# Mutations in a nanobody designed against a Caryophanon DUF1934 protein

Target, a DUF1934 domain-containing protein (possibly a single domain of it): MSNDLGASVNVRLVSTIDYTAGETERIEMWLDGQIVEKNNVKYLRYTEEHESRTITTTIKLAGQQSFIMRKGAVNMRLPLNITQRETGHYNSEAGSIPLWVDTHRLQYTYDNKSQFDVQYDLYVGGQQTGTYTLNLTFTEESS

Starting nanobody: QVQLVESGGGLVQPGRSLRLSCAASGYSGFIFFMAWYRQAPGKQRELVASIFLGVITNYADSVKGRFTISRDNGKNTVYLQMNSLKPEDTAVYYCNVESNAYWGQGTQVTVSS

A model of the two together, with the target as the first chain:
Amino acid sequence: MSNDLGASVNVRLVSTIDYTAGETERIEMWLDGQIVEKNNVKYLRYTEEHESRTITTTIKLAGQQSFIMRKGAVNMRLPLNITQRETGHYNSEAGSIPLWVDTHRLQYTYDNKSQFDVQYDLYVGGQQTGTYTLNLTFTEESS
Amino acid sequence: QVQLVESGGGLVQPGRSLRLSCAASGYSGFIFFMAWYRQAPGKQRELVASIFLGVITNYADSVKGRFTISRDNGKNTVYLQMNSLKPEDTAVYYCNVESNAYWGQGTQVTVSS
């Protein structure tokens, strides 16, 4: 009801990881979410549930500095910056785990077929875990 | 919807082995944190083993050297290889992904002669 201030969208999400060991993992799924705008910056927001626990994901849709953030049953933030390494975190029961994020590609195109595309390396404990990609394609819902 | 499918529990004699598995699906991101917890009757649930990003593992002292957590990078599946089982390992074992976010329904492991 009043909690939903954005335009409804269908989102095709395609994510890959190329592990340092050479294996590749790929996720493709379709999501319903909202595009929310604050101070001329657009954000994708969507919620996922399992057994009454929820995770709200927020992705800043920008081409220079962005982030992927999850809050609720999962708490994490990955800042994405094409010009410099950033520090993100993942909150576990044992505390916050710092992550280094090196972003190689970050693009947001807003048109009839809006697209968000990012590629980054993720490090934990000084060790690169792999190279990650995320591609989002948005389709406006007719209602 | 996120789904967790656990398997591999059972009744075994002391000194034998079991392998638990838990497959996760329906989540929009890569699962960074996967873990096994256990709870014996009348006791609090405790962490047994965890794996973060397929790289960093952690184990309870009571299982170090006997249990191994691993992840199948292509299937979002976490395994717990339990060797040299002892009666003290008897418990319901729960799969956990994303640090308290998602829990399996549990699988019983009973170690008895």
């Amino acid at each position: 009801m009043s909690n939903d201030l954005g335009a409804s969208v269908n989102v095709r999400l395609v994510s890959t990881i190329d592990y340092t060991a050479g294996e590749t993992e790929r996720i493709e799924m379709w999501l319903d979410g909202q595009i929310v705008e604050k101070n001329n910056v657009k954000y994708l927001r969507y919620t996922e549930e399992h057994e009454s626990r929820t995770i709200t994901t927020t992705i800043k849709l920008a081409g220079q500095q962005s982030f992927i953030m999850r809050k609720g049953a999962v708490n994490m933030r990955l800042p994405l910056n094409i010009t410099q390494r950033e520090t993100g975190h993942y909150n576990s029961e044992a505390g916050s785990i710092p992550l280094w994020v090196d972003t190689h590609r970050l693009q947001y195109t807003y048109d009839n077929k809006s697209q968000f595309d990012v590629q980054y390396d993720l490090y934990v404990g000084g060790q690169q875990t792999g190279t990650y990609t995320l591609n989002l394609t948005f389709t406006e819902e007719s209602s | 919807q996120v789904q967790l499918v656990e398997s591999g529990g059972g009744l075994v004699q002391p000194g034998r082995s079991l392998r638990l598995s838990c497959a996760a699906s329906g989540y929009s991101g890569f699962i960074f944190f996967m873990a096994w917890y256990r709870q014996a009757p009348g006791k609090q649930r405790e962490l047994v083993a965890s794996i973060f990003l397929g790289v960093i593992t952690n184990y309870a002292d009571s299982v170090k050297g006997r249990f191994t957590i691993s992840r199948d990078n292509g299937k979002n599946t976490v395994y717990l290889q339990m060797n040299s089982l002892k009666p003290e390992d008897t418990a319901v074992y729960y799969c956990n992904v994303e640090s308290n976010a998602y829990w399996g329904q549990g699988t019983q492991v009973t170690v008895s002669s």

The site consists mostly of target β-strands, with hydrophobic side chains such as Ile17, Ile27, Met76, Tyr90 and Val124 alongside polar ones such as Glu48, His50 and loop residue Glu93. All three nanobody CDRs contact it. The structures and binding effects described here are computed, and none is measured.

Numbering is sequential along each chain, not by an antibody scheme. Residues belong to the nanobody unless marked as the target's. Each mutant is built on and compared with the template, the best design up to that point.

## 1. Positions 30 and 102

The predicted verdict on tyrosine in place of Phe30 (CDR1) with serine in place of Tyr102 (CDR3) is reduced binding. Phe30 lies across target Ser15, Thr16, Ile17, Glu25, Ile27 and Tyr132. In a shifted pose, Tyr30 keeps only the isoleucines and adds target Tyr19. Ser102 gives up the packing on target His50 and Ile55. Either loss could be responsible.

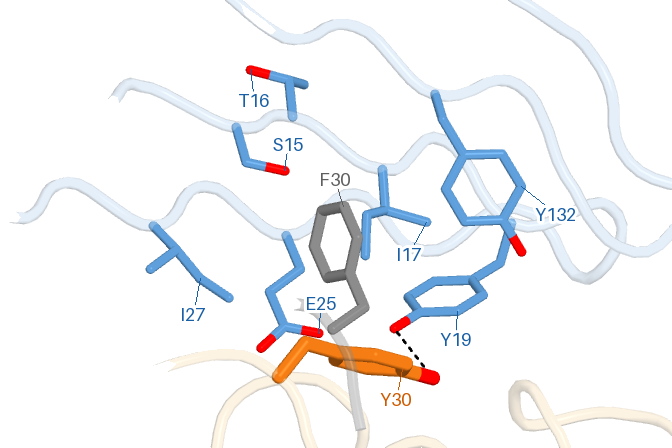
Tyrosine in place of Phe30 near target Ile17, Tyr19 and Ile27, with the old side chain gray, the new one orange and target residues blue. Only one of the repeated predictions is pictured each time, with dashes for its possible hydrogen bonds; the text counts only contacts that most of the models share.

## 2. Position 28

Lysine in place of Ser28 (CDR1) is likely an improvement. Ser28 hydrogen-bonds to target Tyr46 and Glu48 and packs against target Met29 and Leu31, whereas lysine only grazes target Met29, Glu48 and His50. These local changes do not explain the gain, though new CDR2 contacts with target Gln127, Thr129 and Tyr132 may contribute. This mutant becomes the template.

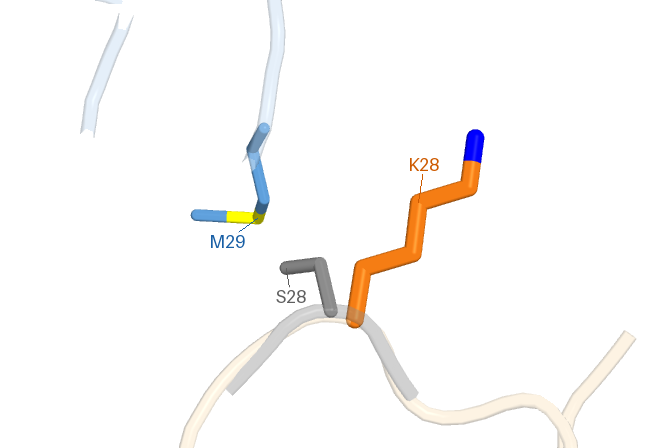
Lysine in place of Ser28 near target Met29, with the old binder laid onto the new pose.

## 3. Position 33

As far as predicted binding goes, leucine in place of Phe33 (CDR1) is detrimental. Phenylalanine rests on target Tyr90 and Ser92, while leucine reaches only Tyr90. The backbone hydrogen bond from Ala101 to target Arg53 also disappears. In this template, the smaller side chain may cover the patch less well.

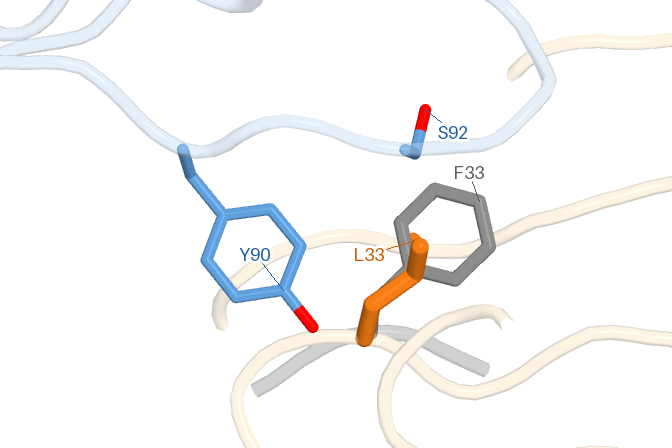
Leucine in place of Phe33 beside target Tyr90 and Ser92.

## 4. Positions 33 and 99

With glycine in place of both Phe33 and Ser99 (CDR3), modelled engagement of the target wanes. Packing on target Tyr90 and Ser92 largely vanishes, along with the hydrogen bond from Ser99 to the backbone of target Glu93. Removing both side chains probably leaves this surface poorly covered.

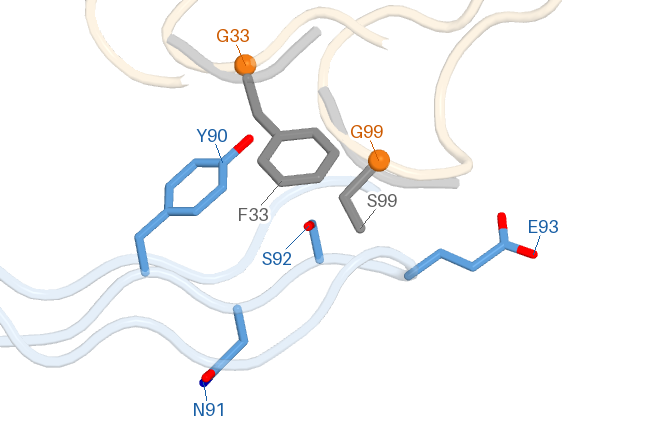
Glycine in place of Phe33 and Ser99, with target Tyr90, Asn91, Ser92 and Glu93.

## 5. Positions 33 and 98

The computed verdict on lysine in place of Phe33 with arginine in place of Glu98 (CDR3) is greatly reduced binding. The nanobody adopts a different pose. Lys33 leaves target Tyr90 and Ser92 for a hydrogen bond to target Tyr19 and a salt bridge to target Glu25. Glu98 packs on target Val74 and hydrogen-bonds to target Tyr90, but arginine merely brushes target Gln127. Two positive charges seem ill suited to the surface around that tyrosine.

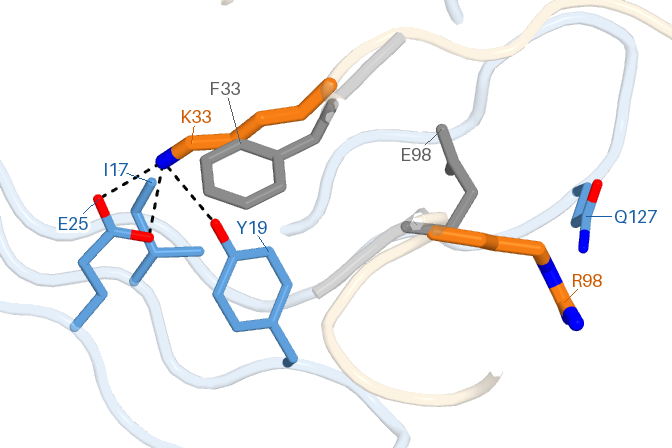
Lysine in place of Phe33 and arginine in place of Glu98 near target Tyr19, Glu25 and Gln127, with the old binder laid onto the new pose.

## 6. Positions 30 and 98

Isoleucine in place of Phe30 with threonine in place of Glu98 is likely a setback. Ile30 contacts only target Ile17 and Tyr132, abandoning most of the strand surface under the ring. The shorter Thr98 loses the hydrogen bond to target Tyr90 and scarcely meets target Val74. Both losses plausibly matter.

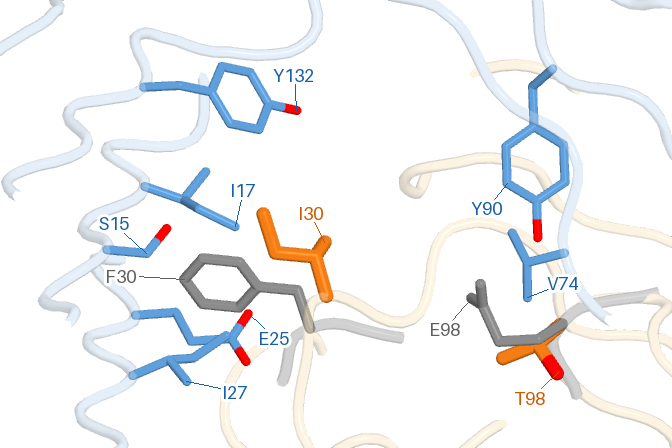
Isoleucine in place of Phe30 and threonine in place of Glu98, with target Ile17, Ile27, Val74, Tyr90 and Tyr132.

## 7. Position 99

For predicted binding, glycine in place of Ser99 is about neutral, and the template stays. Packing on target Ser92 and the hydrogen bond to the backbone of target Glu93 fade at little apparent cost. This suggests that the decline in mutant 4 owes more to the loss of Phe33.

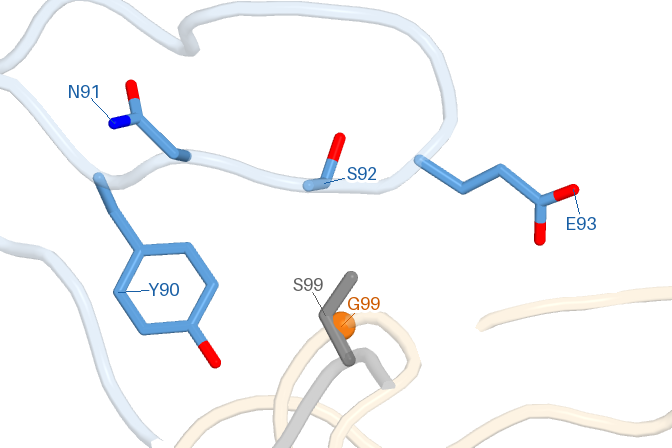
Glycine in place of Ser99 beside target Tyr90, Asn91, Ser92 and Glu93.

## 8. Positions 33 and 99

With valine in place of Phe33 and leucine in place of Ser99, computed engagement weakens. Val33 retains target Tyr90 but not Ser92. Leu99 packs on target Ser92, and its backbone hydrogen-bonds to target Arg53, while Ala101 loses its bond to that arginine. The pattern resembles mutant 3, so the smaller residue at 33 may be responsible.

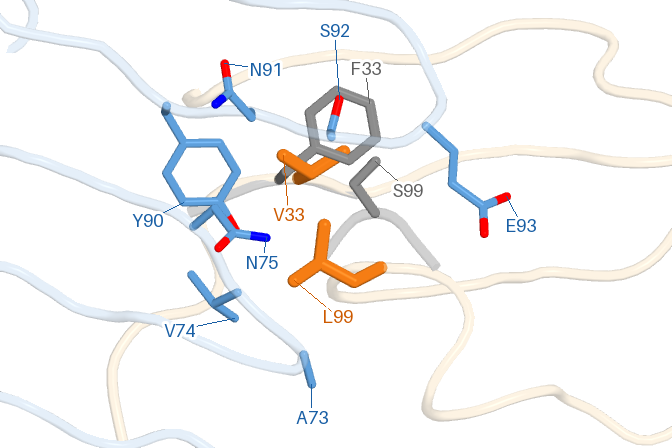
Valine in place of Phe33 and leucine in place of Ser99 near target Tyr90, Ser92 and Glu93.

## 9. Positions 28 and 53

The prediction for tyrosine in place of Lys28 with phenylalanine in place of Leu53 (CDR2) is reduced binding. Tyr28 settles against target Met29 and Glu48, which lysine hardly meets. Phe53 keeps target Leu122 and Thr129 but trades target Tyr132 for Tyr90, Leu99 and Val124. Neighboring Phe52 loses target Leu99, so the new ring may displace existing packing as much as add to it.

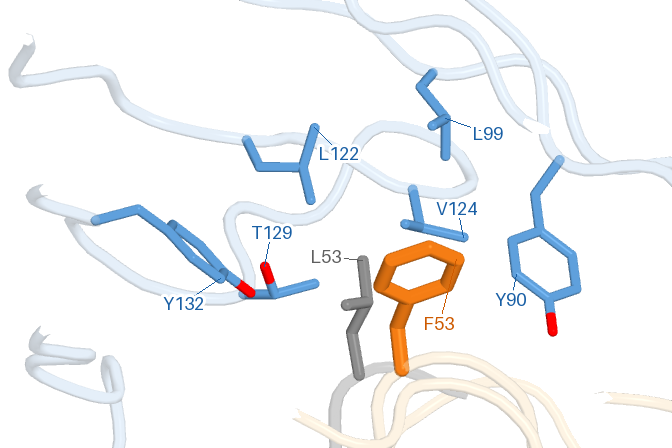
Phenylalanine in place of Leu53 among target Tyr90, Leu99, Leu122, Val124, Thr129 and Tyr132.

## 10. Positions 100 and 101

Glycine in place of Asn100 with leucine in place of Ala101, both in CDR3, is likely a gain. Gly100 keeps the backbone hydrogen bond to target Arg53 but drops the packing on target Glu93. Leu101 exchanges alanine's contacts with target Arg53 and Ala73 for packing on target His50, and Tyr102 gains a hydrogen bond to that histidine. A flexible glycine may help the larger side chain reach the ring, though their effects are not separated. Both are carried forward.

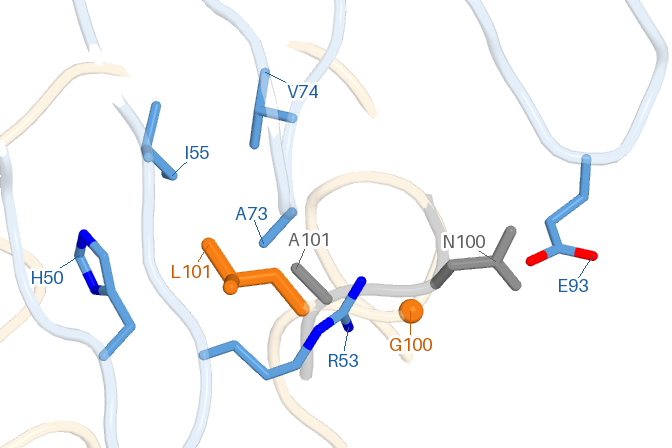
Glycine in place of Asn100 and leucine in place of Ala101, with target His50, Arg53, Ala73 and Glu93.

## 11. Positions 33 and 99

As far as modelled binding goes, leucine in place of both Phe33 and Ser99 is beneficial. Leu33 now preserves contact with target Tyr90 and Ser92. Like serine, Leu99 packs on target Ser92, but it adds target Glu93 and a backbone hydrogen bond to target Arg53. Glu98 regains target Val74. Each leucine appears in an earlier weaker mutant, so the benefit probably depends on their pairing or on the remodelled CDR3. Both join the template.

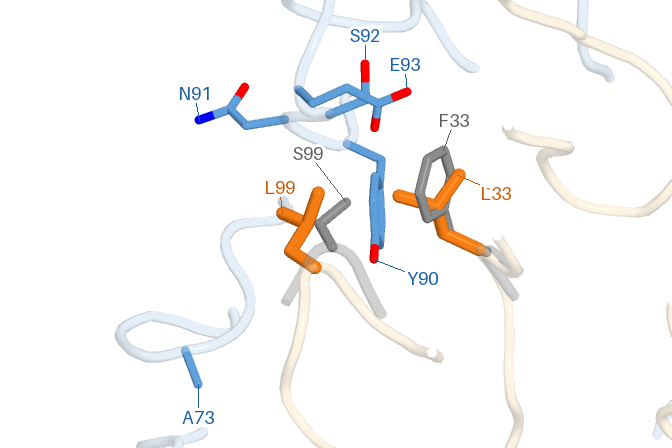
Leucine in place of Phe33 and Ser99 beside target Tyr90, Ser92 and Glu93.

## 12. Positions 29 and 55

With glutamate in place of Gly29 (CDR1) and alanine in place of Val55 (CDR2), predicted engagement falls sharply. Gly29 only skims target Glu25 and Ile27. Glutamate packs on target Met29 and forms a salt bridge with target Arg70, but sits close to the like charge of target Glu48. Ala55 keeps target Val124 and loses Gln127. Repulsion, added bulk and lost packing could all contribute.

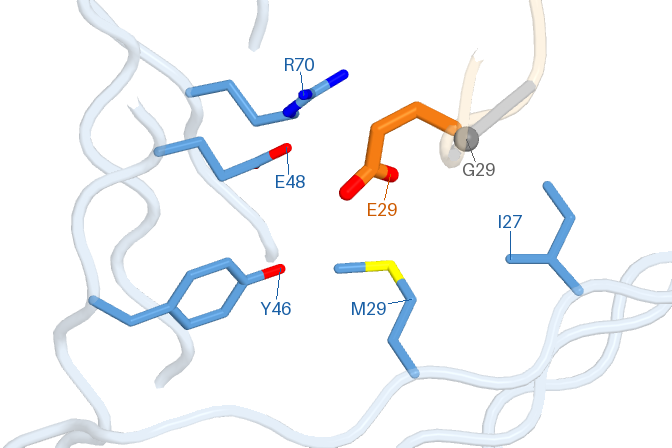
Glutamate in place of Gly29 near target Met29, Glu48 and Arg70.

## 13. Positions 29 and 101

The computed verdict on phenylalanine in place of Gly29 with lysine in place of Leu101 is much weaker binding. Phe29 reaches target Ile68, Arg70 and Met76, and the pose shifts. Lys101 stays against the similarly charged target Arg53 but loses target His50, as does Tyr27. Both replacements of Gly29 accompany large declines, hinting that a side chain fits poorly here, although neither is tested alone.

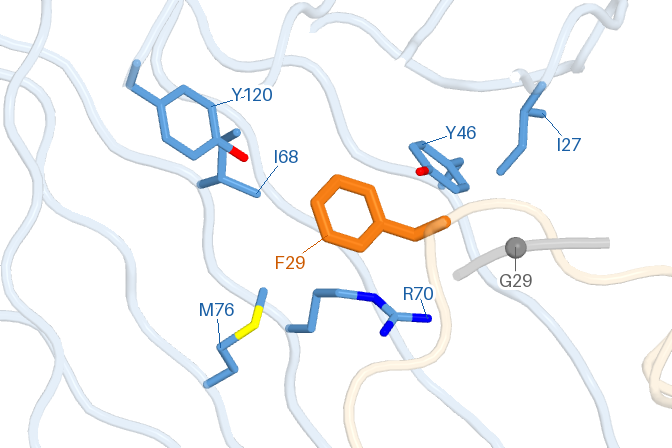
Phenylalanine in place of Gly29 near target Ile68, Arg70 and Met76.

## 14. Position 52

Leucine in place of Phe52 (CDR2) is likely a wash, and the template stays. Leucine retains target Tyr90 and Ile97 but loses target Leu99 and Val124. Leu53 picks up target Val124, which may compensate. This hydrophobic patch apparently does not require a ring.

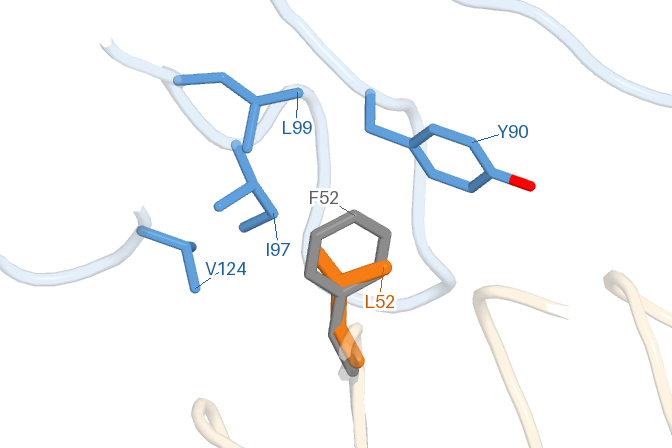
Leucine in place of Phe52, with target Tyr90, Ile97, Leu99 and Val124.

## 15. Positions 30 and 102

For expected binding, leucine in place of Phe30 with phenylalanine in place of Tyr102 is detrimental. Leu30, like Ile30 earlier, meets only target Ile17 and Tyr132, losing target Ser15, Thr16, Glu25 and Ile27. Phe102 still packs on target His50 but lacks tyrosine's hydrogen bond to it and the contact with target Glu51. Either change could account for the decline.

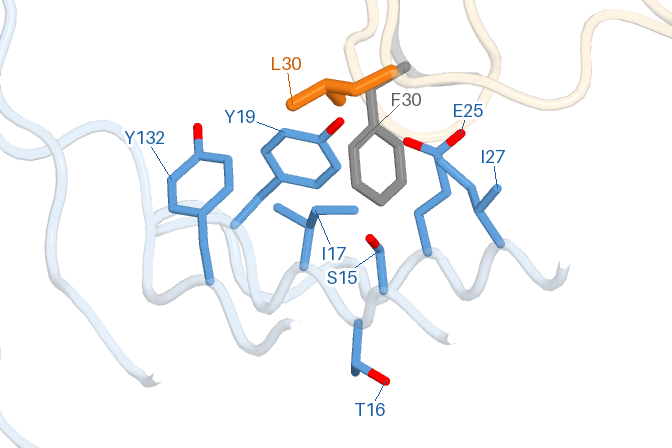
Leucine in place of Phe30 near target Ser15, Thr16, Ile17, Glu25, Ile27 and Tyr132.

## The resulting design and the target's preferences

The best design is mutant 11, which carries Lys28, Leu33, Leu99, Gly100 and Leu101. It is predicted to bind far better than the starting nanobody, and its interface is modelled with confidence.

Final nanobody: QVQLVESGGGLVQPGRSLRLSCAASGYKGFIFLMAWYRQAPGKQRELVASIFLGVITNYADSVKGRFTISRDNGKNTVYLQMNSLKPEDTAVYYCNVELGLYWGQGTQVTVSS

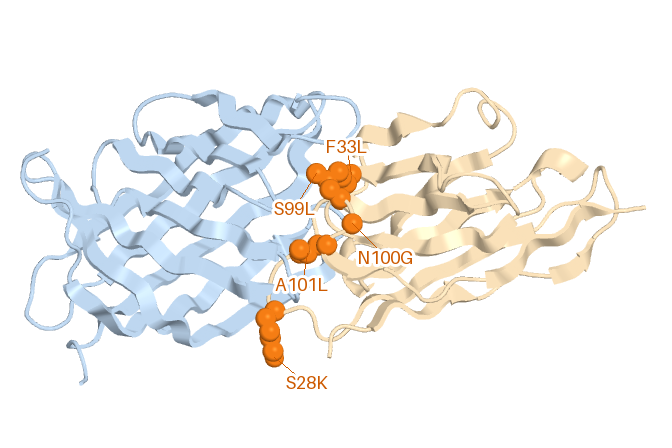
The whole final complex, with the target pale blue, the binder pale orange and the side chains that differ from the start as orange spheres.

The predictions favor hydrophobic coverage around target Tyr90, supplied by Phe32, a sizeable nonpolar residue at 33, and phenylalanine or leucine at 52, with Glu98 adding a hydrogen bond. In CDR3, they favor Leu99 (paired with Leu33) against target Ser92 and Glu93, backbone hydrogen bonds from Leu99 and Gly100 to target Arg53, and Leu101 and Tyr102 against target His50. In CDR1, they favor lysine over serine at 28 and the flat ring of Phe30 across target Ile17 and Ile27.

On evidence mostly from paired mutations, the changes to avoid are bulk or negative charge at 29, replacement of Phe30 or Tyr102, very small residues at 33, and positive charge at 33, 98 or 101. Added contacts alone do not ensure better predicted binding, and a mutation that costs in one template can be part of a gain in another.